# Antibody substitutions at the interface with a DUF1024 family protein

The starting design is an antibody Fv that sits against a largely acidic surface of a DUF1024 family protein from Staphylococcaceae.

Target sequence: MAYEYESKLYANSVVHSMTGNVFIETGETKEIKEVYRKAKAFDELVELCPQKDEIPSDEFFDEMERIIKEDE

Starting design: VH: EVQLVESGGGVVQPGGSLRLSCVASGFTFSDYDMNWVRQAPGKGLEWVAFVRYDGSRKYYAESVRGRFTISRDDSKNTVFLQMDSLRPEDTAIYYCAKLEKLEVFFYKSVVLLHWGQGTLVTVSS VL: QSALTQPASVSGSPGQSITISCTGTSSDNGRFSDISWYRQHPGEAPKAIIFDVSNRLSGISNRFSGSKFGNTASLTISGLQAEDEADYYCAARGFSRRWLFGGGTKVTVL

Predicted structure:
Amino acid sequence: MAYEYESKLYANSVVHSMTGNVFIETGETKEIKEVYRKAKAFDELVELCPQKDEIPSDEFFDEMERIIKEDE
Amino acid sequence: EVQLVESGGGVVQPGGSLRLSCVASGFTFSDYDMNWVRQAPGKGLEWVAFVRYDGSRKYYAESVRGRFTISRDDSKNTVFLQMDSLRPEDTAIYYCAKLEKLEVFFYKSVVLLHWGQGTLVTVSS
Amino acid sequence: QSALTQPASVSGSPGQSITISCTGTSSDNGRFSDISWYRQHPGEAPKAIIFDVSNRLSGISNRFSGSKFGNTASLTISGLQAEDEADYYCAARGFSRRWLFGGGTKVTVL
């Protein structure tokens, strides 16, 4: 599933520091990133579920853990 | 400057064994996942094996599962590939490749960014 | 059947643009987010040129561009030059941290 507004919401959530001419992440930015991370993890889990009979069970659970914990 | 140097290739008969080494330098070896990728003469790339940065997970291509064992020794900055019960179809150049995580705006993506020059394994009678 | 499909060869004349396709199966649809491209000149190790579908690696000419639509990723080389003659591989991240490579595409500059 494509997320049409992710980049726009990210861009709107940062603030421009005029002194340093840089963009600074805010609490809104951090929340938006976490929400989209979880949404994408759910999409990956949906793709993983049909594979439960196609890959060894230890690899299936390791992949599930990777997706949930974002350890890659 | 990241460098990966493979060694241990050679000519063996079917059923034989070889142990490949890949010595790494220019980065904190214990922070990075490592992979072996092979290329049969005149053929394409085939992923062979993966070892996680902490050694906790190892995965293999189905074609080598049960015959090859990947391992790492962080004190020597080296990843190994133990190849047993070798077959003629295992004949290939074996590359060591370092996985890199690169930032893309608000997320990270992975790529096999650094490759060694490879070591040739020939399995023939 | 999760192999990535590439054309065996693509050719073009200097200055032209060429496109190499890389197609996965529908069962791999959610795994195309980590698409990367590798160039290999004869006798050399592969070199990463593009990651995450479209991001060029450091030192890679802007003549190289990548895109993805559905289960098909594409590498486009514009302004084709003799040095672009090489083998090109797409790769995707499979389940269980596996890497899936395409069969490779030989690019010939006429």
């Amino acid at each position: 599933m494509a997320y049409e507004y992710e980049s726009k919401l990210y861009a709107n959530s940062v603030v421009h520091s005029m002194t340093g001419n840089v963009f600074i992440e805010t609490g809104e930015t951090k929340e938006i990133k976490e929400v989209y991370r979880k949404a994408k993890a759910f999409d990956e889990l949906v793709e993983l579920c049909p594979q439960k009979d196609e890959i060894p069970s230890d690899e299936f659970f390791d992949e599930m853990e990777r997706i949930i914990k974002e350890d890659e | 400057e990241v460098q990966l140097v493979e060694s241990g290739g050679g000519v063996v008969q079917p059923g034989g064994s070889l142990r490949l080494s890949c010595v790494a330098s220019g980065f904190t070896f214990s922070d990075y996942d490592m992979n072996w990728v092979r290329q049969a003469p005149g053929k394409g790339l085939e992923w062979v094996a993966f070892v996680r940065y902490d050694g906790s997970r190892k995965y293999y291509a189905e074609s080598v599962r049960g015959r090859f064992t990947i391992s790492r020794d962080d004190s020597k900055n080296t990843v190994f590939l133990q190849m047993d019960s070798l077959r003629p179809e295992d004949t290939a150049i074996y590359y060591c490749a370092k996985l890199e995580k690169l930032e893309v705006f608000f997320y990270k993506s992975v790529v096999l960014l650094h490759w060694g020059q490879g070591t040739l394994v020939t399995v023939s009678s | 059947q999760s192999a990535l499909t590439q054309p065996a060869s693509v050719s073009g004349s200097p200055g032209q643009s060429i496109t190499i396709s890389c197609t996965g199966t529908s069962s791999d649809n959610g795994r195309f987010s980590d698409i990367s491209w590798y160039r290999q000149h004869p006798g050399e190790a592969p070199k990463a040129i593009i990651f995450d579908v479209s991001n060029r690696l450091s030192g890679i000419s802007n003549r190289f561009s990548g895109s993805k639509f559905g289960n098909t990723a594409s590498l486009t080389i514009s302004g084709l030059q003799a040095e672009d003659e090489a083998d090109y591989y797409c790769a995707a991240r499979g389940f269980s941290r596996r890497w899936l490579f395409g069969g490779g595409t030989k690019v010939t500059v006429l």

Binder residues are marked HC (heavy chain) or LC (light chain) and numbered sequentially along each chain; unmarked residues belong to the target. All structures and effects on binding are computed with a model, not measured.

CDR-L3 lies across the target's helices, with LC Phe95 against Glu47, Leu48, Gln51 and Glu63. Salt bridges join LC Arg98 to Glu59, and LC Arg93 and Arg97 to the C-terminal Glu72. CDR-H2 engages Glu59, Asp62, Glu65 and Asp71, while in CDR-H3, HC Lys101 rests on Glu72 and HC Phe106 on Glu6 and Tyr10.

## Round 1: LC S96R and R97G

With LC S96R and R97G, the model rates binding less likely than for the starting design. In CDR-L3, LC Ser96 normally hydrogen-bonds to Glu59 and Glu63, and LC Arg97 pairs with Glu72. The variant has no reliable pose, and the two effects cannot be separated.

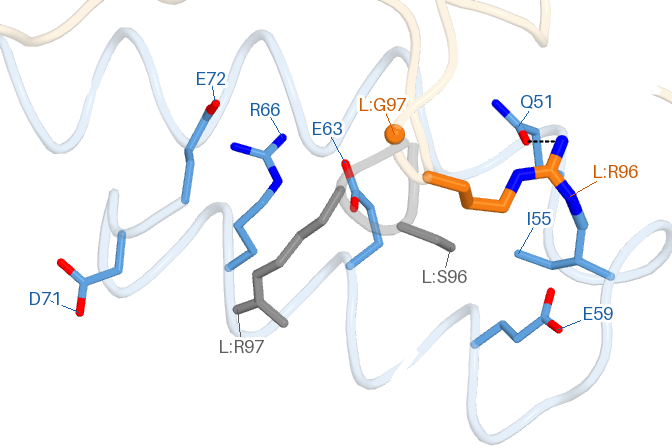
LC S96R and R97G near Glu59, Glu63 and Glu72, with old side chains gray, new ones orange and target residues blue. These views use one predicted model apiece and draw its polar contacts as dashes; the text goes by what most predictions agree on, which may be fewer bonds.

## Round 2: HC F105G and Y107L

HC F105G and Y107L together make the design far more likely to bind, by the model, and it becomes the running best. Neither original CDR-H3 residue holds a steady contact. HC Leu107 now lies against Glu6, Tyr36 and Lys40, and HC Gly105 grazes Glu6 and Tyr10. HC Phe106 also reaches Leu9 and Ile32, and HC Lys101 hydrogen-bonds to the Glu70 backbone. Shedding bulk may let the loop settle onto the helices, though neither substitution is tested alone.

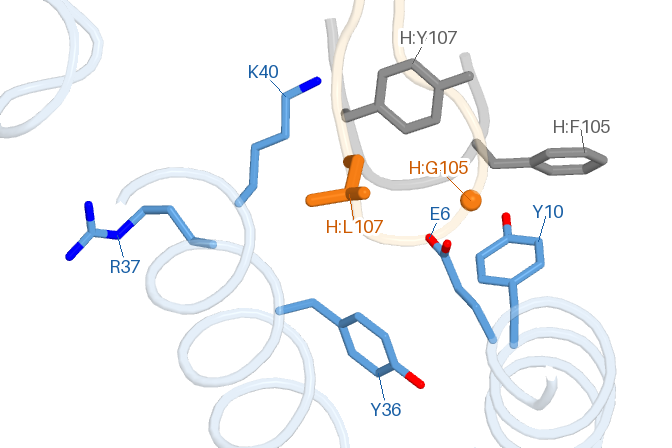
HC F105G and Y107L beside Glu6, Tyr10, Tyr36 and Lys40.

## Round 3: HC L107P

HC L107P is predicted to be much less likely to bind than the running best. The leucine's packing on Glu6, Tyr36 and Lys40 gives way to an uncertain pose. Proline is shorter and restricts the backbone, which may distort the loop.

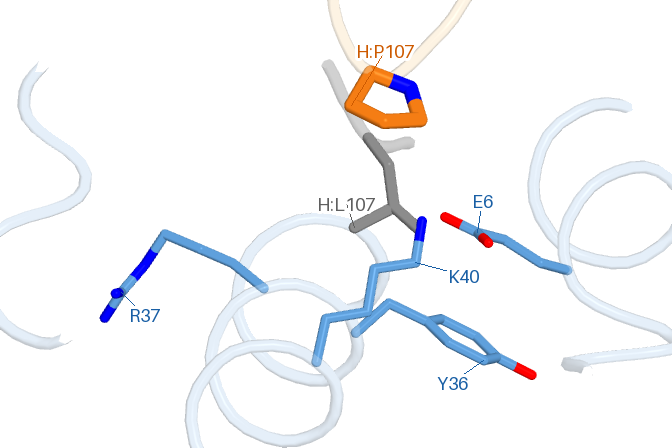
HC L107P near Glu6, Tyr36 and Lys40.

## Round 4: LC S96E

The modelled likelihood of binding falls sharply with LC S96E. Serine hydrogen-bonds to Glu59 and, through a backbone contact, to Glu63; the variant cannot be placed confidently. A longer, negative side chain would plausibly crowd and repel both glutamates.

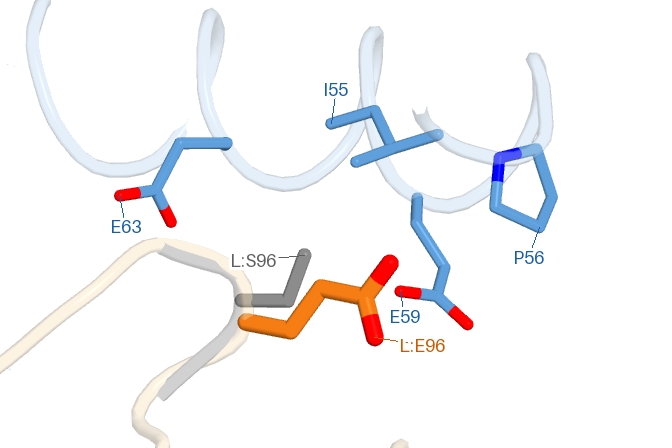
LC S96E, laid onto the earlier design's pose, near Glu59 and Glu63.

## Round 5: LC R97V

By the model, LC R97V is less likely to bind. In the running best, this arginine forms salt bridges with Asp62 and Asp71 and leans on Arg66. Valine only brushes Glu63 and Arg66, apparently lacking the necessary reach and charge. The salt bridges from LC Arg31 to Glu47 and LC Arg93 to Glu72 also disappear.

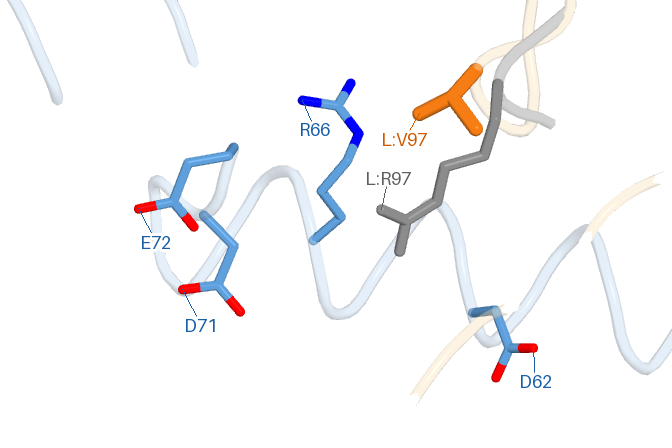
LC R97V near Asp62, Arg66 and Asp71.

## Round 6: HC G105R

HC G105R makes binding far less likely in the model. Glycine just skims Glu6 and Tyr10, whereas arginine yields no dependable pose. The loop may need a small or flexible residue here, even with an acid nearby.

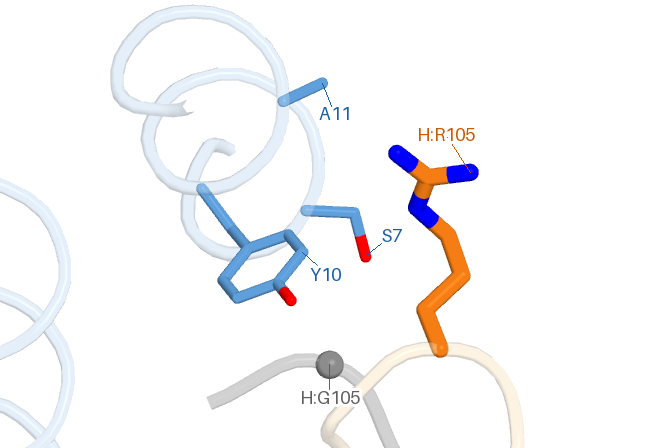
HC G105R beside Ser7, Tyr10 and Ala11.

## Round 7: HC K101H and LC R97N

Combining HC K101H with LC R97N lowers the predicted likelihood of binding. Histidine stays against Glu72 but lacks the lysine's hydrogen bond to the Glu70 backbone. Asparagine makes no lasting contact, giving up the salt bridges to Asp62 and Asp71. Both remove positive charge near acids, and either could be responsible.

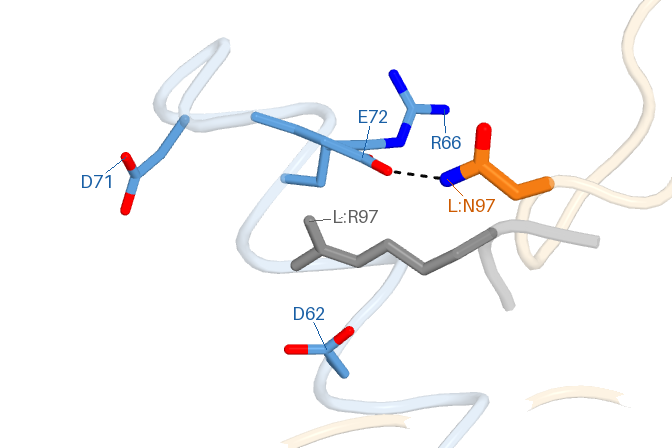
LC R97N near Asp62, Arg66 and Asp71.

## Round 8: HC V110E

The model finds HC V110E much less likely to bind. This CDR-H3 valine only lightly meets Glu72, yet its replacement leaves the pose unresolved. Repulsion from the acidic C-terminus is a reasonable explanation.

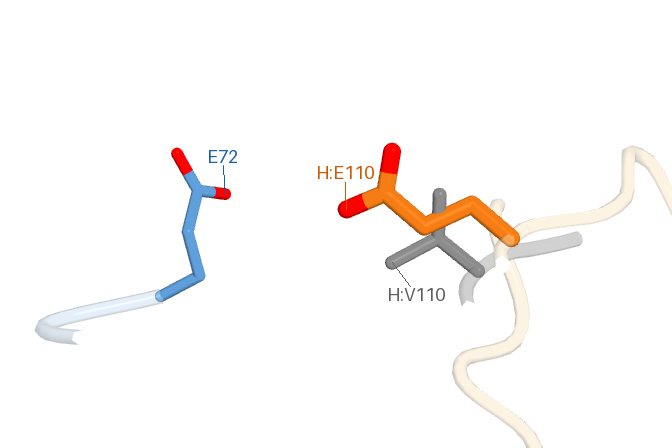
HC V110E beside Glu72.

## Round 9: HC R52Y

With HC R52Y, binding is predicted to be less likely. The CDR-H2 arginine pairs with Asp71, while tyrosine makes only glancing contact with Asp62, Arg66 and Asp71. A neutral ring seems a poor replacement for the salt bridge.

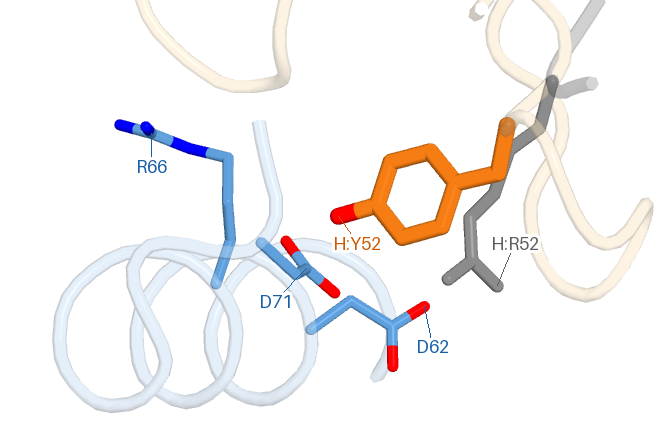
HC R52Y near Asp62, Arg66 and Asp71.

## Round 10: HC K101E

HC K101E leaves the design far less likely to bind, according to the model. Lysine engages Glu70 and Glu72, but glutamate keeps no stable contact. HC Arg52 also loses Asp71 and LC Arg93 loses Glu72, suggesting that the reversed charge displaces the acidic tail.

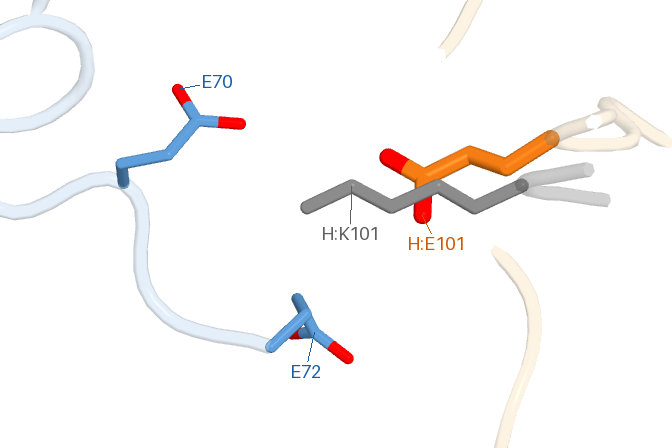
HC K101E near Glu70 and Glu72.

## Round 11: HC K108Y

HC K108Y is more likely to bind, by the model, and is carried into the running best. This CDR-H3 lysine has no consistent partner, whereas tyrosine rests on Glu70 and Glu72 and hydrogen-bonds to Glu72. HC Leu99 now meets Glu72, and HC Lys101 gains a salt bridge to Glu70. The ring may help seat the tail while avoiding positive charge near Arg37 and Lys40.

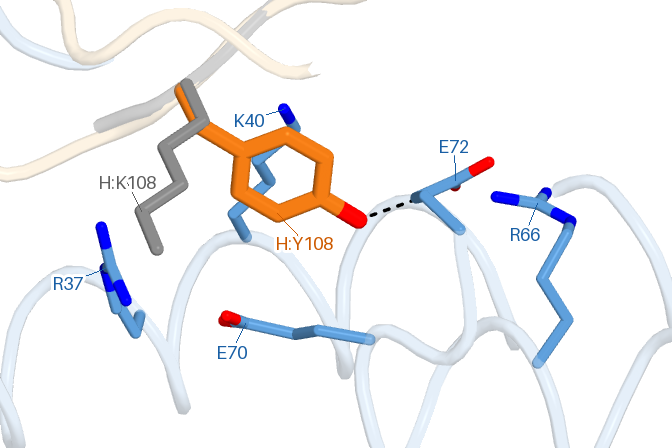
HC K108Y among Arg37, Lys40, Glu70 and Glu72.

## Round 12: LC S96R

On its own, LC S96R makes predicted binding much less likely. The serine's hydrogen bonds to Glu59 and Glu63 give way to an unreliable pose. Since glutamate also fares badly here, size and hydrogen-bond geometry probably matter more than charge.

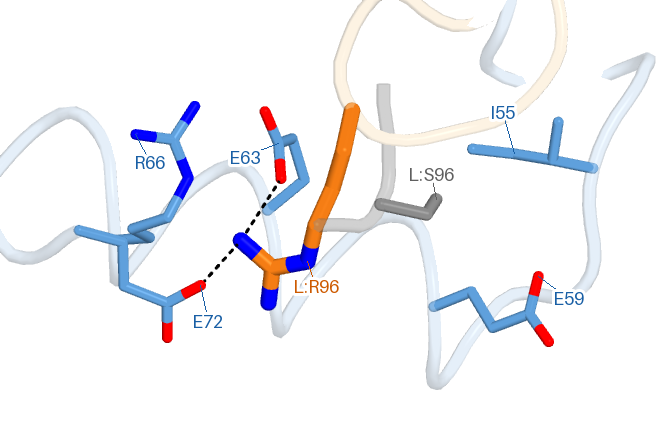
LC S96R near Ile55, Glu59 and Glu63.

## Round 13: HC L99K

The model rates HC L99K more likely to bind, and it joins the running best. Lysine keeps this CDR-H3 leucine's packing on Glu72 and adds a salt bridge, the probable source of the gain. Other contacts shift: HC Glu103 pairs with Arg37 but nears Glu25, and HC Phe106 trades Ser13 for Glu6. HC Leu107 leaves Glu6, and HC Tyr108 loses its hydrogen bond to Glu72.

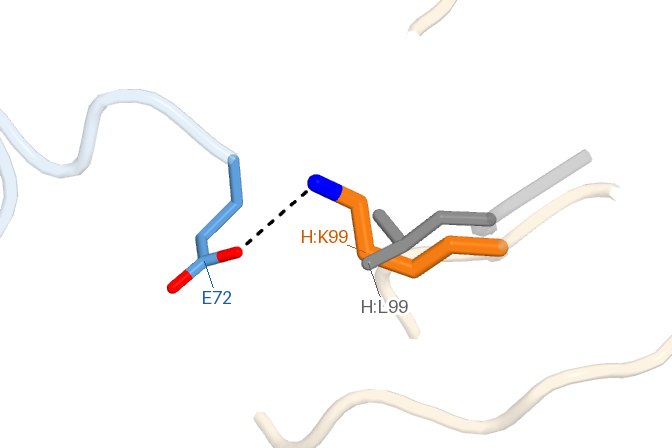
HC L99K beside Glu72.

## Round 14: HC K101Y

Binding becomes far less likely in the model with HC K101Y. Lysine pairs with Glu70 and lies against Glu72, whereas tyrosine gives no trustworthy pose. Taken with the histidine and glutamate variants, this suggests a need for a flexible, positive side chain.

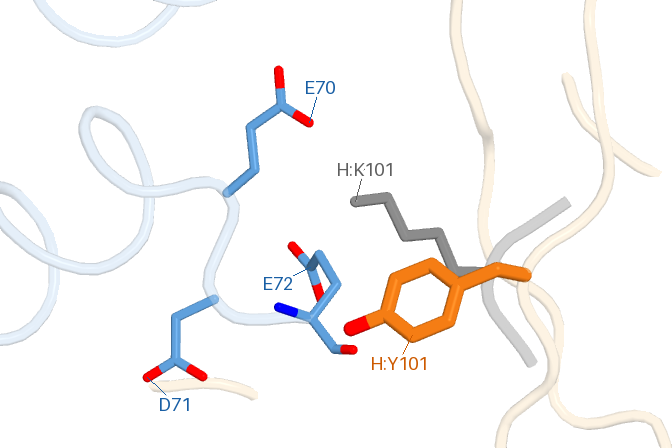
HC K101Y, laid onto the earlier design's pose, near Glu70, Asp71 and Glu72.

## Round 15: LC S26R

LC S26R is about as likely to bind as the running best, by the model, and is not retained. Neither residue at this CDR-L1 position contacts the target steadily, so the extra charge apparently finds no partner.

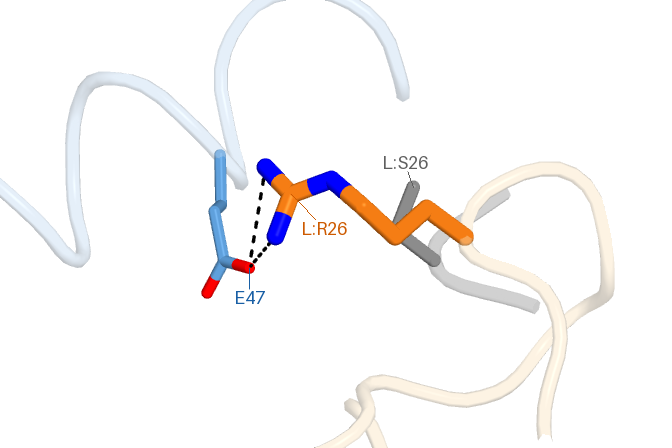
LC S26R with Glu47.

## Round 16: HC Y53K and F106H

Together, HC Y53K and F106H greatly reduce the modelled likelihood of binding. In CDR-H2, lysine turns a faint contact with Asp71 into a salt bridge. Histidine keeps Glu6, Tyr10 and Lys33 but gives up the phenylalanine's packing on Leu9, Thr29, Ile32 and Tyr36, and HC Lys101 loses Glu70. Lost hydrophobic contact may outweigh the new ion pair, although neither substitution is isolated.

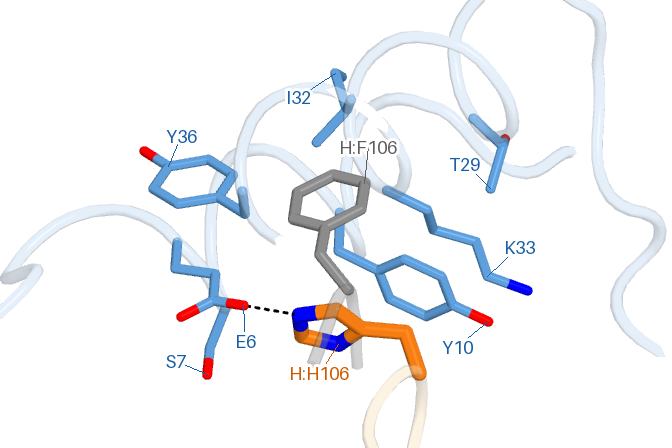
HC F106H among Glu6, Tyr10, Ile32, Lys33 and Tyr36.

## Round 17: HC Y59W and Y108K

The design with HC Y59W and Y108K is predicted to be far less likely to bind. In CDR-H2, tryptophan preserves the tyrosine's contacts with Glu59 and Asp62 and adds Asp58. At HC position 108, packing on Arg37, Lys40 and Glu70 shrinks to a backbone hydrogen bond with Lys40. Salt bridges from HC Lys101 to Glu70 and HC Glu103 to Arg37 also break. Round 11 points toward the returning lysine, but tryptophan may contribute.

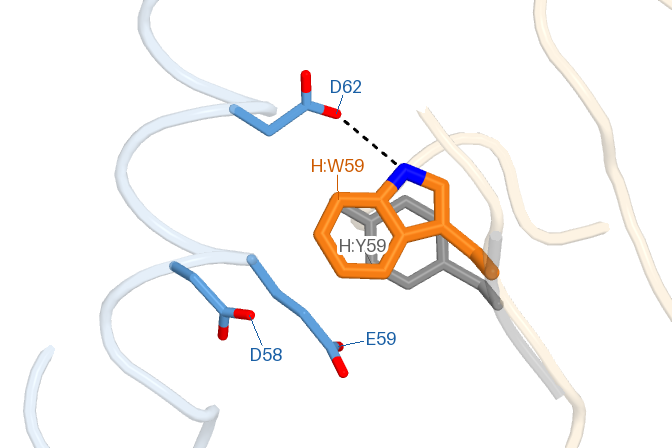
HC Y59W near Asp58, Glu59 and Asp62.

## Round 18: LC F95T

LC F95T is much less likely to bind in the model's estimate. Phenylalanine spans Glu47, Leu48, Gln51 and Glu63, and without it no clear pose emerges. Threonine is probably too small to cover this patch.

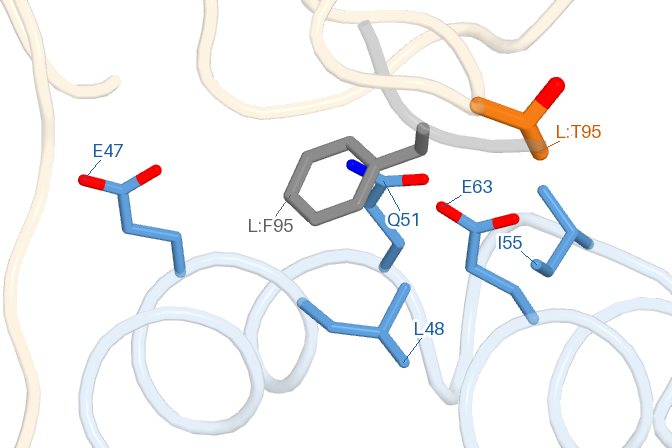
LC F95T near Glu47, Leu48, Gln51 and Glu63.

## The final design and what the predictions favor

The best design overall comes from round 13 and carries HC L99K, F105G, Y107L and K108Y. By the model, it is far more likely to bind than the starting design, with moderate confidence in its interface.

Final design: VH: EVQLVESGGGVVQPGGSLRLSCVASGFTFSDYDMNWVRQAPGKGLEWVAFVRYDGSRKYYAESVRGRFTISRDDSKNTVFLQMDSLRPEDTAIYYCAKKEKLEVGFLYSVVLLHWGQGTLVTVSS VL: QSALTQPASVSGSPGQSITISCTGTSSDNGRFSDISWYRQHPGEAPKAIIFDVSNRLSGISNRFSGSKFGNTASLTISGLQAEDEADYYCAARGFSRRWLFGGGTKVTVL

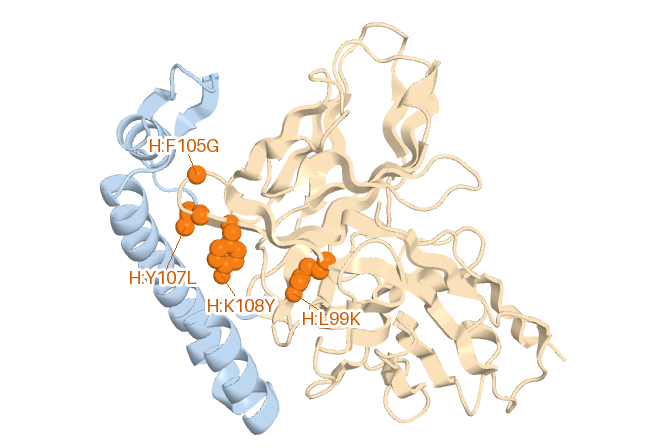
The final complex, with the target pale blue, the binder pale orange and side chains that differ from the start as orange spheres.

The predictions favor long, positive side chains that meet specific acids: HC Lys99 with Glu72, HC Lys101 with Glu70, HC Arg52 with Asp71, and LC Arg97 with Asp62 and Asp71. They also favor broad packing on the helices, from HC Phe106 around Leu9, Ile32 and Tyr36, HC Leu107 at Tyr36 and Lys40, HC Tyr108 beside Arg37, and LC Phe95 over Leu48. Small residues appear to suit HC Gly105 and LC Ser96.

The model disfavors acids facing Glu59, Glu63 or the C-terminal tail, proline at HC position 107, and smaller polar replacements for the phenylalanines. Despite the target's acidity, added positive charge is predicted to help only where it has both room and a partner.